Target, a DUF1326 domain-containing protein from unclassified Acidobacteriota: MLSAVALCIPTTGQMAGKPAPAKAAAGGTPWSYDATYIEACSCHLFCPCYFNTQAEHPYCEFQMAIRVNNGKVGTVPLNGAKFWLTGDLGEHWGDQHKSPWLVVTFDPATTQEQRDAIVKILPKLYPTDFGKVDVDEAAISWSVRGTEARAKLANGKGEMVLEQFKGNDGGRSVLHNVKYWTAAKNDGFVMYKSKVHRWEGFGHKFSYSGRNAFTIRIESSGTL

Starting binder, an 86-residue minibinder: QHHHHHDYHITRDQMMVFNRFLHKYLRKLGYKLSDFSPGSPLTDLEVDLFEKMLPKYFEYLEINNGKVNLEDDDEDDEKFFNFFEQ

A model of the two together, with the target as the first chain:
């Protein structure tokens, strides 16, 4: 007899000795992600975390303003989606893959399908278990102009104002041949220092200046 | 018109050696990295030193054809510090 008896209970995989047919038995869900970042952290300049090593301190308080240039998860397009990550990587993100907290803030223009899709790929991009995750919504302003990069949440909870390092001839300082987390490619870390790197929300507060910051474009893809 | 800027590029190995130089130089000055906490006045010192040292480090790299010694060698590292202090 066919295995249709599982229809009255969705996921009746408790039938002993018989595998239930999965409705989507094909391989995992393909995804792709090409995004540009404005990022700041609490670490001193040239943070050791670039080398996927332990943080120098028992904390690494970061913010990422992210704009997806092109991407998709299954059939859900991500093009133009904006979101913001704030959190603390903590002491053990490198050796134990554990971090204390994360807040994910979506721009109001993102759809629920896009938000669900982004949440599914975040662990592939950032393989660390955050102990507490909160979700919020706020308009994200974004500007990279001249030697300055800015990003701000309209609800006032997060802000970055970054000033570019100048080379000997006034050019940019760009770090390359270093991987950004799990990303397959990046176009180099354009180095900044923070003038403002502040957050207040969900029981967390920090404020830094003169600390490590950068802009970067990454590309990644995979299967969920 | 303003799209093109002359970029300074630094590789992973070059950055690792720079971080070693920066931290050793801070220790020469009597500071410990554990003293750098959020909001500490020592953060301003680190930023100031970084901003002064990085351009000299790029010059040093050019003199050495981009090559660095990944092994921690006090005598070799002192060559850079003498160059930086000139």
């Amino acid at each position: 007899m066919l295995s249709a008896v599982a229809l009255c209970i969705p996921t009746t995989g408790q039938m002993a000795g018989k595998p239930a047919p999965a409705k989507a038995a094909a391989g995992g869900t393909p995804w792709s992600y090409d995004a540009t970042y404005i990022e700041a952290c609490s670490c001193h300049l040239f943070c050791p975390c670039y080398f996927n090593t332990q943080a120098e301190h028992p904390y690494c308080e970061f913010q990422m303003a992210i704009r997806v240039n092109n991407g998709k998860v299954g059939t859900v397009p991500l093009n133009g989606a904006k979101f913001w990550l704030t959190g603390d990587l903590g002491e053990h993100w490198g050796d134990q893959h554990k971090s204390p907290w994360l807040v994910v803030t979506f721009d109001p223009a993102t759809t629920q399908e896009q938000r669900d899709a982004i949440v599914k790929i975040l662990p592939k991009l950032y393989p660390t278990d955050f102990g507490k995750v909160d979700v919020d919504e706020a308009a994200i302003s974004w500007s990279v102009r001249g030697t300055e990069a800015r990003a701000k949440l309209a609800n006032g909870k997060g802000e970055m104002v970054l000033e570019q390092f100048k080379g000997n001839d006034g050019g940019r300082s760009v770090l390359h041949n270093v991987k950004y987390w799990t990303a397959a490619k990046n176009d180099g870390f354009v180095m900044y220092k923070s003038k403002v790197h502040r957050w207040e929300g969900f029981g967390h507060k920090f404020s830094y200046s003169g600390r490590n910051a950068f802009t970067i474009r990454i590309e990644s893809s995979g299967t969920l | 018109q303003h799209h093109h800027h002359h970029d300074y590029h630094i590789t992973r190995d070059q950055m690792m050696v720079f971080n070693r130089f920066l931290h050793k130089y801070l220790r020469k000055l009597g500071y410990k990295l554990s003293d750098f906490s959020p909001g500490s006045p020592l953060t301003d010192l680190e930023v100031d030193l970084f901003e002064k040292m990085l351009p000299k480090y790029f010059e040093y790299l050019e003199i050495n054809n981009g090559k660095v010694n990944l092994e921690d060698d006090d005598e070799d590292d002192e060559k850079f510090f003498n160059f930086f202090e000139q």

The site discussed here is a patch of the target built mostly from strands and loops. It includes the loop residues H44, L45 and F46, the short helix around F51, the 164–172 loop, the strand residues S173 to H176, and K193 and R211 nearby. That gives it greasy and aromatic side chains, several positive charges, and strand backbone that a binder could pair with. The starting binder had no placement on the target that could be trusted.

All of the structures and binding outcomes below were computed by a structure prediction model, and none of it was tested in an assay. "The parent" means the best design so far.

### Round 1: F18D and F58K

Two swaps were made to the binder: F18D in helix 1 and F58K in helix 2. The predicted outcome for binding was a decline, so the starting design remained the parent. Neither version gave a reliable pose, so no contact can be blamed. Both swaps replaced a large aromatic with a charged side chain, which may have cost the binder some of its own greasy packing.

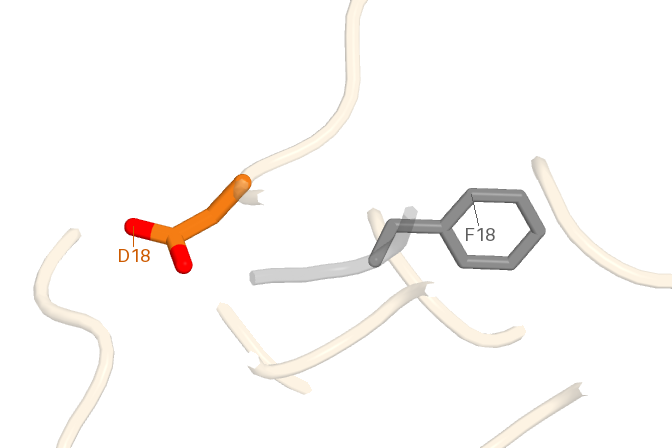
Close-up of F18D, with the old binder laid onto the new pose, the old side chain in gray and the new one in orange; no target residue (blue in these views) is close enough to be drawn. Here and below, any dashes link polar atoms that lie close in one sampled model; only those that persist from model to model count as bonds in the text.

### Round 2: D7S and L33W

The predicted effect of D7S and L33W on binding, judged against the parent, was a reduction, and neither was kept. Both positions are in loops. D7S removed a negative charge, and L33W put a much bulkier aromatic in place of leucine. With no dependable pose before or after, the contacts don't explain the result.

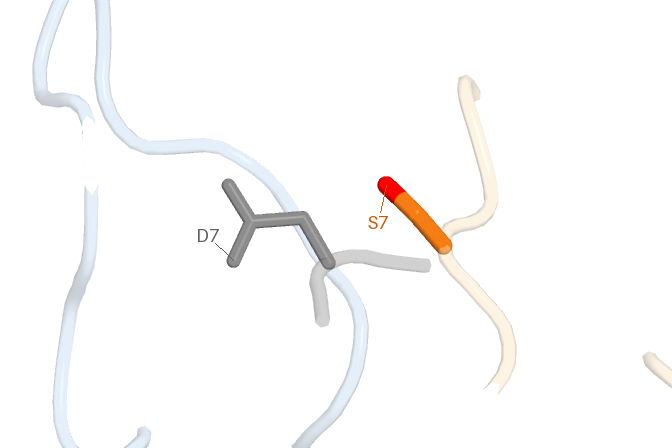
Close-up of D7S, with the old binder laid onto the new pose; no target residue is close enough to be drawn.

### Round 3: F21Y and S37P

With F21Y (helix 1) and S37P (loop) in place, predicted binding to the target appeared greatly enhanced, and this pair became the new parent. It was also the first version with a pose clear enough to read. Y21 made no lasting contact with the target, and P37 only grazed the target's R211. Proline is stiffer than serine and may have steadied the loop, but the swaps came together, so neither can claim the gain.

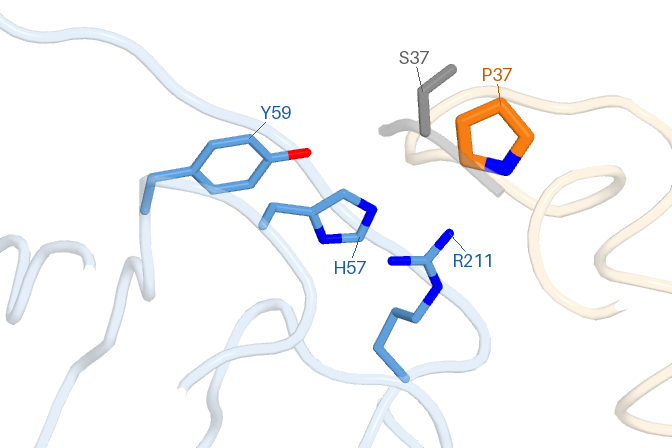
Close-up of S37P, with the target's H57, Y59 and R211 drawn.

### Round 4: D77N

Entry for D77N, a single swap in helix 3. Predicted verdict: an improved binder, by a clear margin, and the new parent. Residue 77 had no stable contact with the target as aspartate and none as asparagine, so the interface doesn't account for the gain. The swap did remove one negative charge from a very acidic stretch of the binder, which may have eased repulsion there.

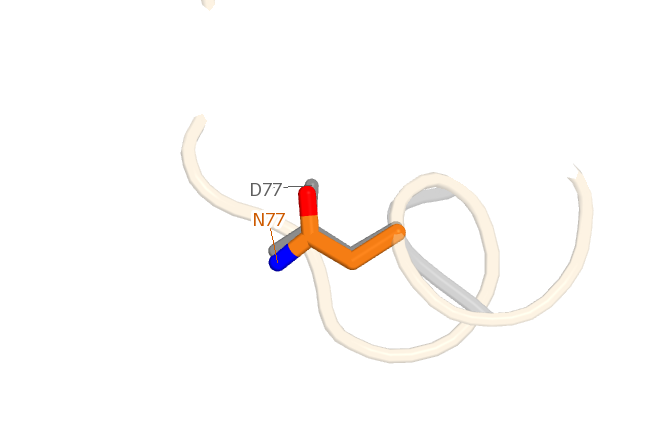
Close-up of D77N; no target residue is close enough to be drawn.

### Round 5: I10N and R12H

Two swaps were made near the binder's N-terminus: I10N in strand 1 and R12H at the start of helix 1. The predicted outcome was a severe decline, and the parent stood. In the parent, I10 paired backbone to backbone with the target's V174 and H176 and rested its side chain on L175. R12 hydrogen-bonded to the backbone of F51, lay against F51, N177 and V178, and paired through its own backbone with H176. With both swaps, the reliable pose was gone. Polar asparagine is a poor partner for L175, which may be part of the reason, but the two effects can't be separated.

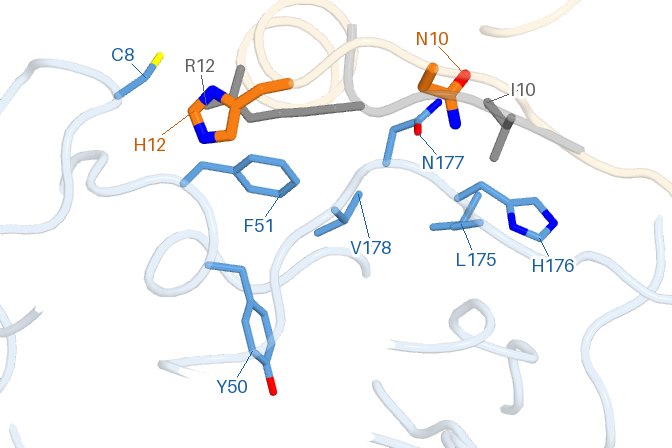
Close-up of I10N and R12H, with target residues including F51, L175, H176, N177 and V178 drawn.

### Round 6: L42F and T43I

The predicted effect of L42F and T43I, judged against the parent, was neutral, so the parent stayed. Both residues are in helix 2. Position 42 had no lasting target contact with either side chain. T43 had brushed S209, while I43 lay against R211 instead. Elsewhere, the backbone of the binder's F36 picked up a hydrogen bond to H44. These small rearrangements apparently added nothing overall.

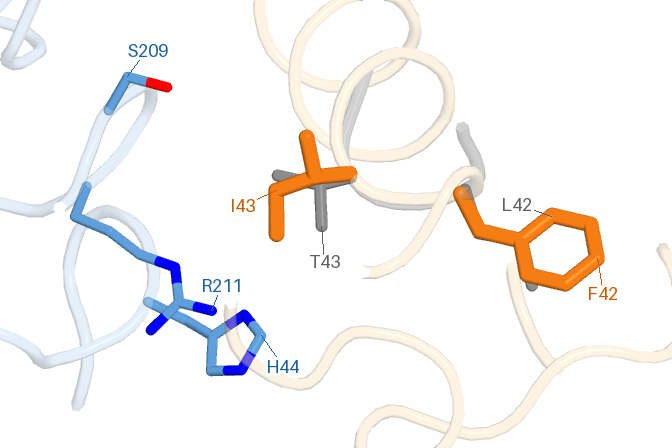
Close-up of L42F and T43I, with the target's H44, S209 and R211 drawn.

### Round 7: D7E and I10F

In the presence of D7E and I10F, predicted binding appeared drastically diminished, and neither was kept. In the parent, D7 formed a salt bridge with the target's R172 and also touched V174, next door to I10's spot on L175. The trusted pose disappeared with the pair. D7E kept the negative charge, so losing charge can't be the explanation. The larger phenylalanine at position 10 may have been too big for its place, though the longer acid at position 7 could also have contributed.

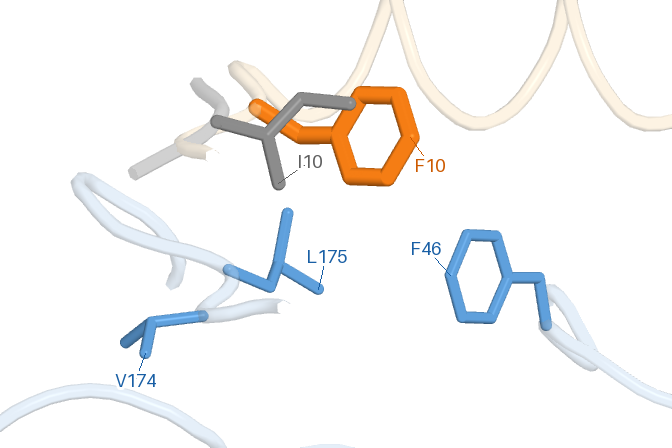
Close-up of I10F, with the target's F46, V174 and L175 drawn.

### Round 8: T43I and N82K

Entry for T43I, now paired with N82K in helix 3. Predicted verdict: an improved binder, by a clear margin, and the new parent. T43 had only brushed S209, while I43 lightly touched S209, G210 and R211. Position 82 had no stable target contact before or after. The slightly wider greasy touch at 43 may have helped, but T43I had been neutral alongside L42F, so the credit stays open.

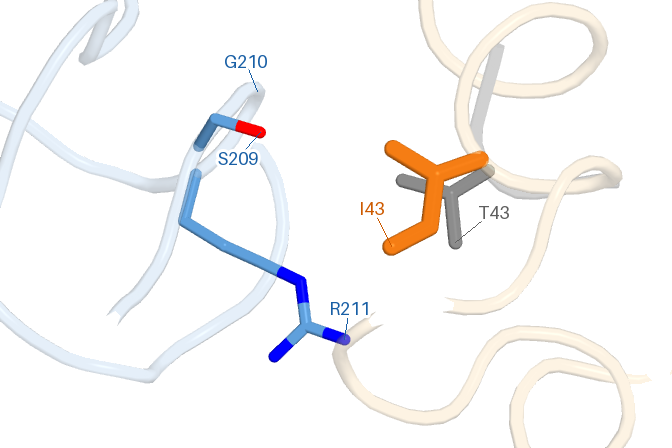
Close-up of T43I, with the target's S209, G210 and R211 drawn.

### Round 9: E46L and F50Y

Two swaps were made in helix 2: E46L and F50Y. The predicted outcome was a severe decline, and the parent stood. E46 had hydrogen-bonded to the target's H44 and rested against it; L46 only grazed H44 and L45. F50 had nestled among L45, F46 and F165, and Y50 kept the two phenylalanines but lost L45. The binder's V47 gained contact with K193. Leucine can't replace glutamate's hydrogen bond, a likely part of the loss, though F50Y may share it.

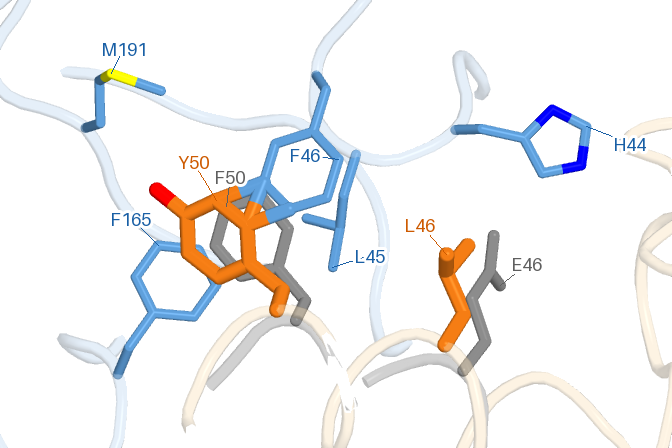
Close-up of E46L and F50Y, with the target's H44, L45, F46, F165 and M191 drawn.

### Round 10: E46G and F58I

The predicted effect of E46G and F58I, judged against the parent, was a large reduction, and neither was kept. G46 lost the hydrogen bond to H44 and made only a faint contact with F46. F58, further along helix 2, had lightly touched N168 and S173, while I58 had no lasting contact. F36's backbone gained a bond to H44, but I10 lost its packing on L175. Glycine has no side chain to reach H44 with, which probably hurt, although F58I changed too.

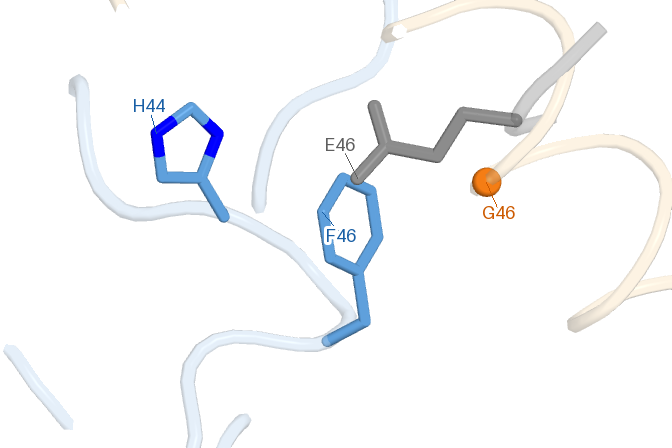
Close-up of E46G, with the target's H44 and F46 drawn.

### Round 11: E51D and F58Y

With E51D and F58Y in place, both in helix 2, predicted binding appeared drastically diminished, and the parent stayed. E51 had bridged to the positively charged K193, hydrogen-bonded to the backbone of K166, and lain against F165, K166 and K193. D51 kept only the salt bridge. Y58 gained a hydrogen bond to S173, and V47 gained contact with K193. Aspartate is one carbon shorter, which may explain the lost contacts, though the pairing leaves some doubt.

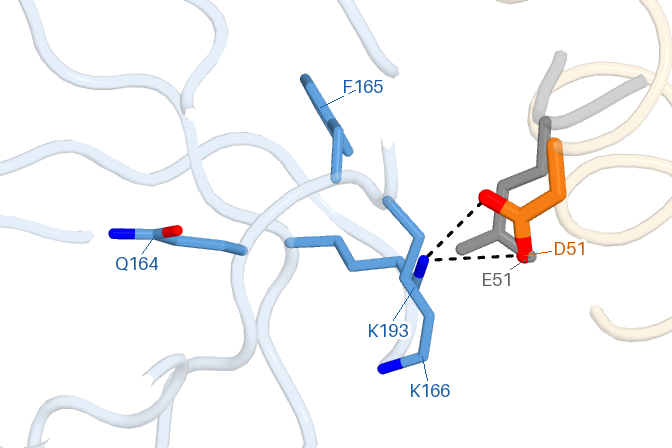
Close-up of E51D, with the target's Q164, F165, K166 and K193 drawn.

### Round 12: Y8F

Entry for Y8F, a single swap in strand 1. Predicted verdict: a badly impaired binder, so the parent stayed. Y8 had used its side chain to hydrogen-bond to the backbone of N168 and had rested on N168 and G171. F8 rested on G167 instead, while the backbone pairing with R172 and V174 survived. Several neighbors shifted: H9, R12 and M15 each lost a contact, while F18, P38 and L54 each gained one. The missing hydroxyl, and with it the bond to N168, is the likeliest reason.

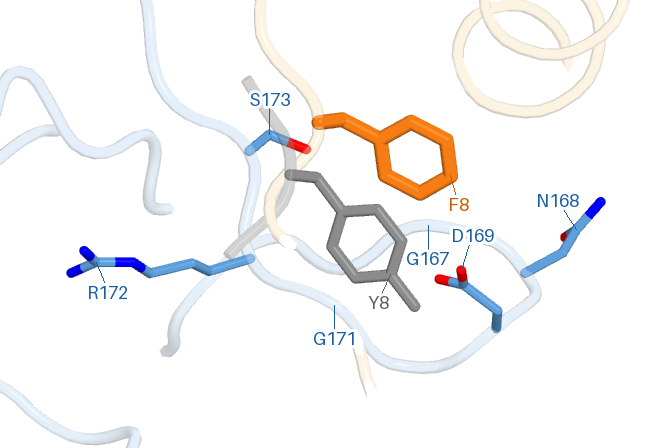
Close-up of Y8F, with target residues G167 to D169 and G171 to S173 drawn.

### Round 13: I10V and P38A

Two swaps were made: I10V in strand 1 and P38A in a loop. The predicted outcome was no real change, so the parent was kept. V10 held the backbone pairing with V174 and H176 and still covered L175. A38 stayed against Y208, as P38 had. The one loss was M15's contact with F46. Valine is greasy like isoleucine and only slightly smaller, which fits the flat result.

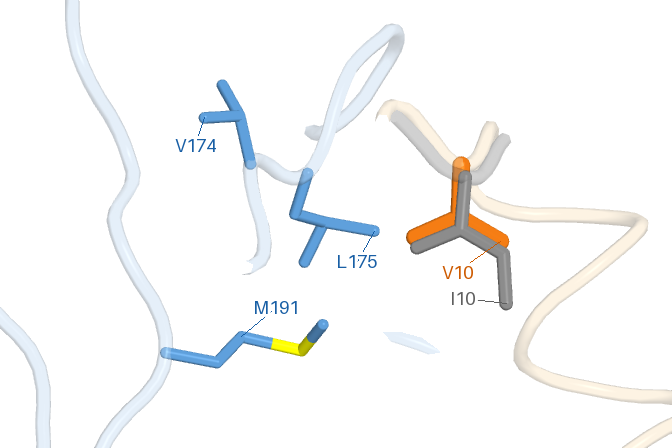
Close-up of I10V, with the target's V174, L175 and M191 drawn.

### Round 14: Y8D and F36N

The predicted effect of Y8D and F36N, judged against the parent, was a reduction, and neither was kept. D8 kept the backbone pairing with R172 and V174 but lost the side-chain bond to N168 and the packing on N168 and G171. N36 kept its backbone bond to R211. H5 gained contacts with D169, and S34's backbone gained a bond to H44. Aspartate lacks tyrosine's ring and reach, a plausible cause, with F36N as a possible contributor.

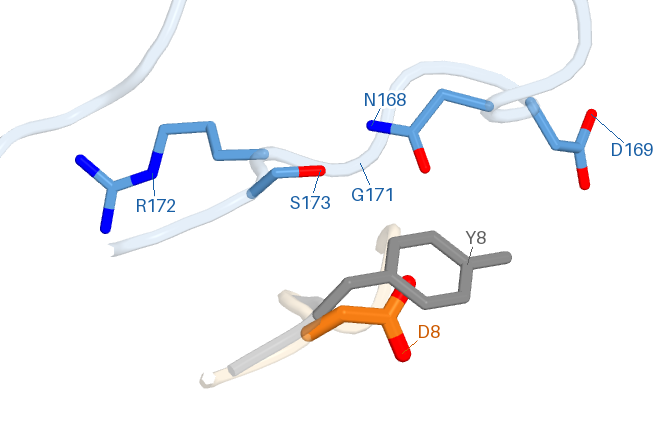
Close-up of Y8D, with the target's N168, D169 and G171 to S173 drawn.

### Round 15: P55F

In the presence of P55F, a single swap in helix 2, predicted binding appeared essentially unaffected, so the parent stood. P55 had rested on G167; F55 spread over F165, K166 and G167. V47 also gained contact with L45, while Y8 lost its packing on G171. The extra aromatic surface may have been offset by that loss.

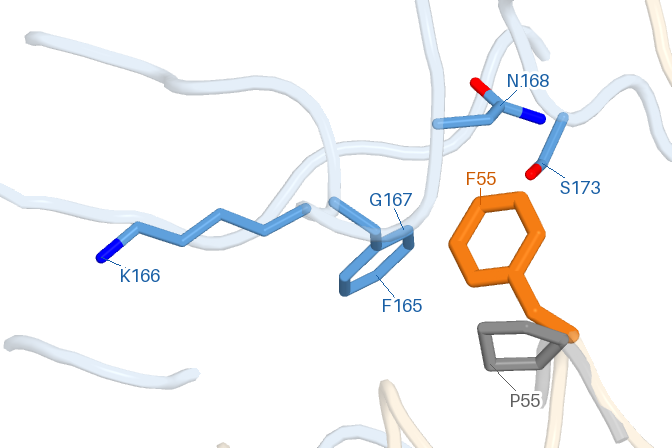
Close-up of P55F, with the target's F165 to N168 and S173 drawn.

### The best design

The best design was the parent set in round 8, carrying F21Y, S37P, T43I, D77N and N82K. It was predicted to bind far better than the start, with a confident interface.

Final binder: QHHHHHDYHITRDQMMVFNRYLHKYLRKLGYKLSDFPPGSPLIDLEVDLFEKMLPKYFEYLEINNGKVNLEDDDEDNEKFFKFFEQ

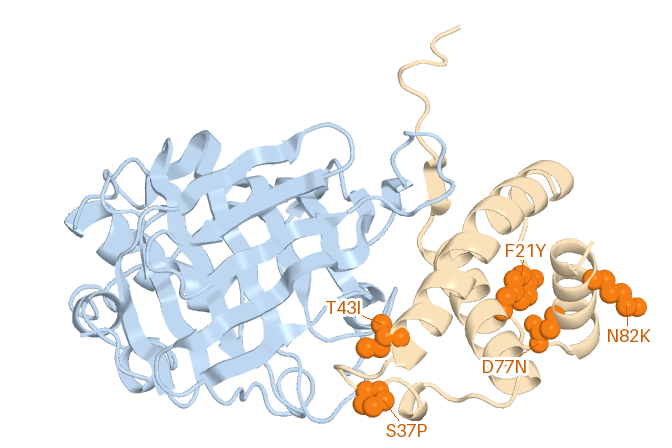
The whole final complex, with the target in pale blue, the binder in pale orange, and the side chains that differ from the start shown as orange spheres.

### What this target wants from a binder

The predictions favor a binder whose first strand pairs with the target's 172–176 strand. Y8 is the clearest single requirement: phenylalanine alone cost a great deal, and aspartate, paired with F36N, also did worse. Position 10 favors a compact, branched, greasy side chain over L175. Valine was tolerated there, while the pairs containing asparagine or phenylalanine fell sharply. An acid at 7 facing R172 and an arginine at 12 reaching F51 look valuable, but their swaps never came alone.

On helix 2, the predictions favor glutamate at 46 for H44, glutamate at 51 for K193 and the K166 backbone, and phenylalanine at 50 among L45, F46 and F165. Every swap at these positions came in a pair that fell sharply, so each one's share is uncertain. Positions 38 and 55 seem forgiving.

What to avoid is losing the tyrosine hydroxyl at 8, putting polar or oversized side chains at 10, and removing or shortening the acids at 46 and 51. Not every gain came from contacts, either: D77N helped from outside the interface, and the large step with F21Y and S37P brought little direct contact from either residue.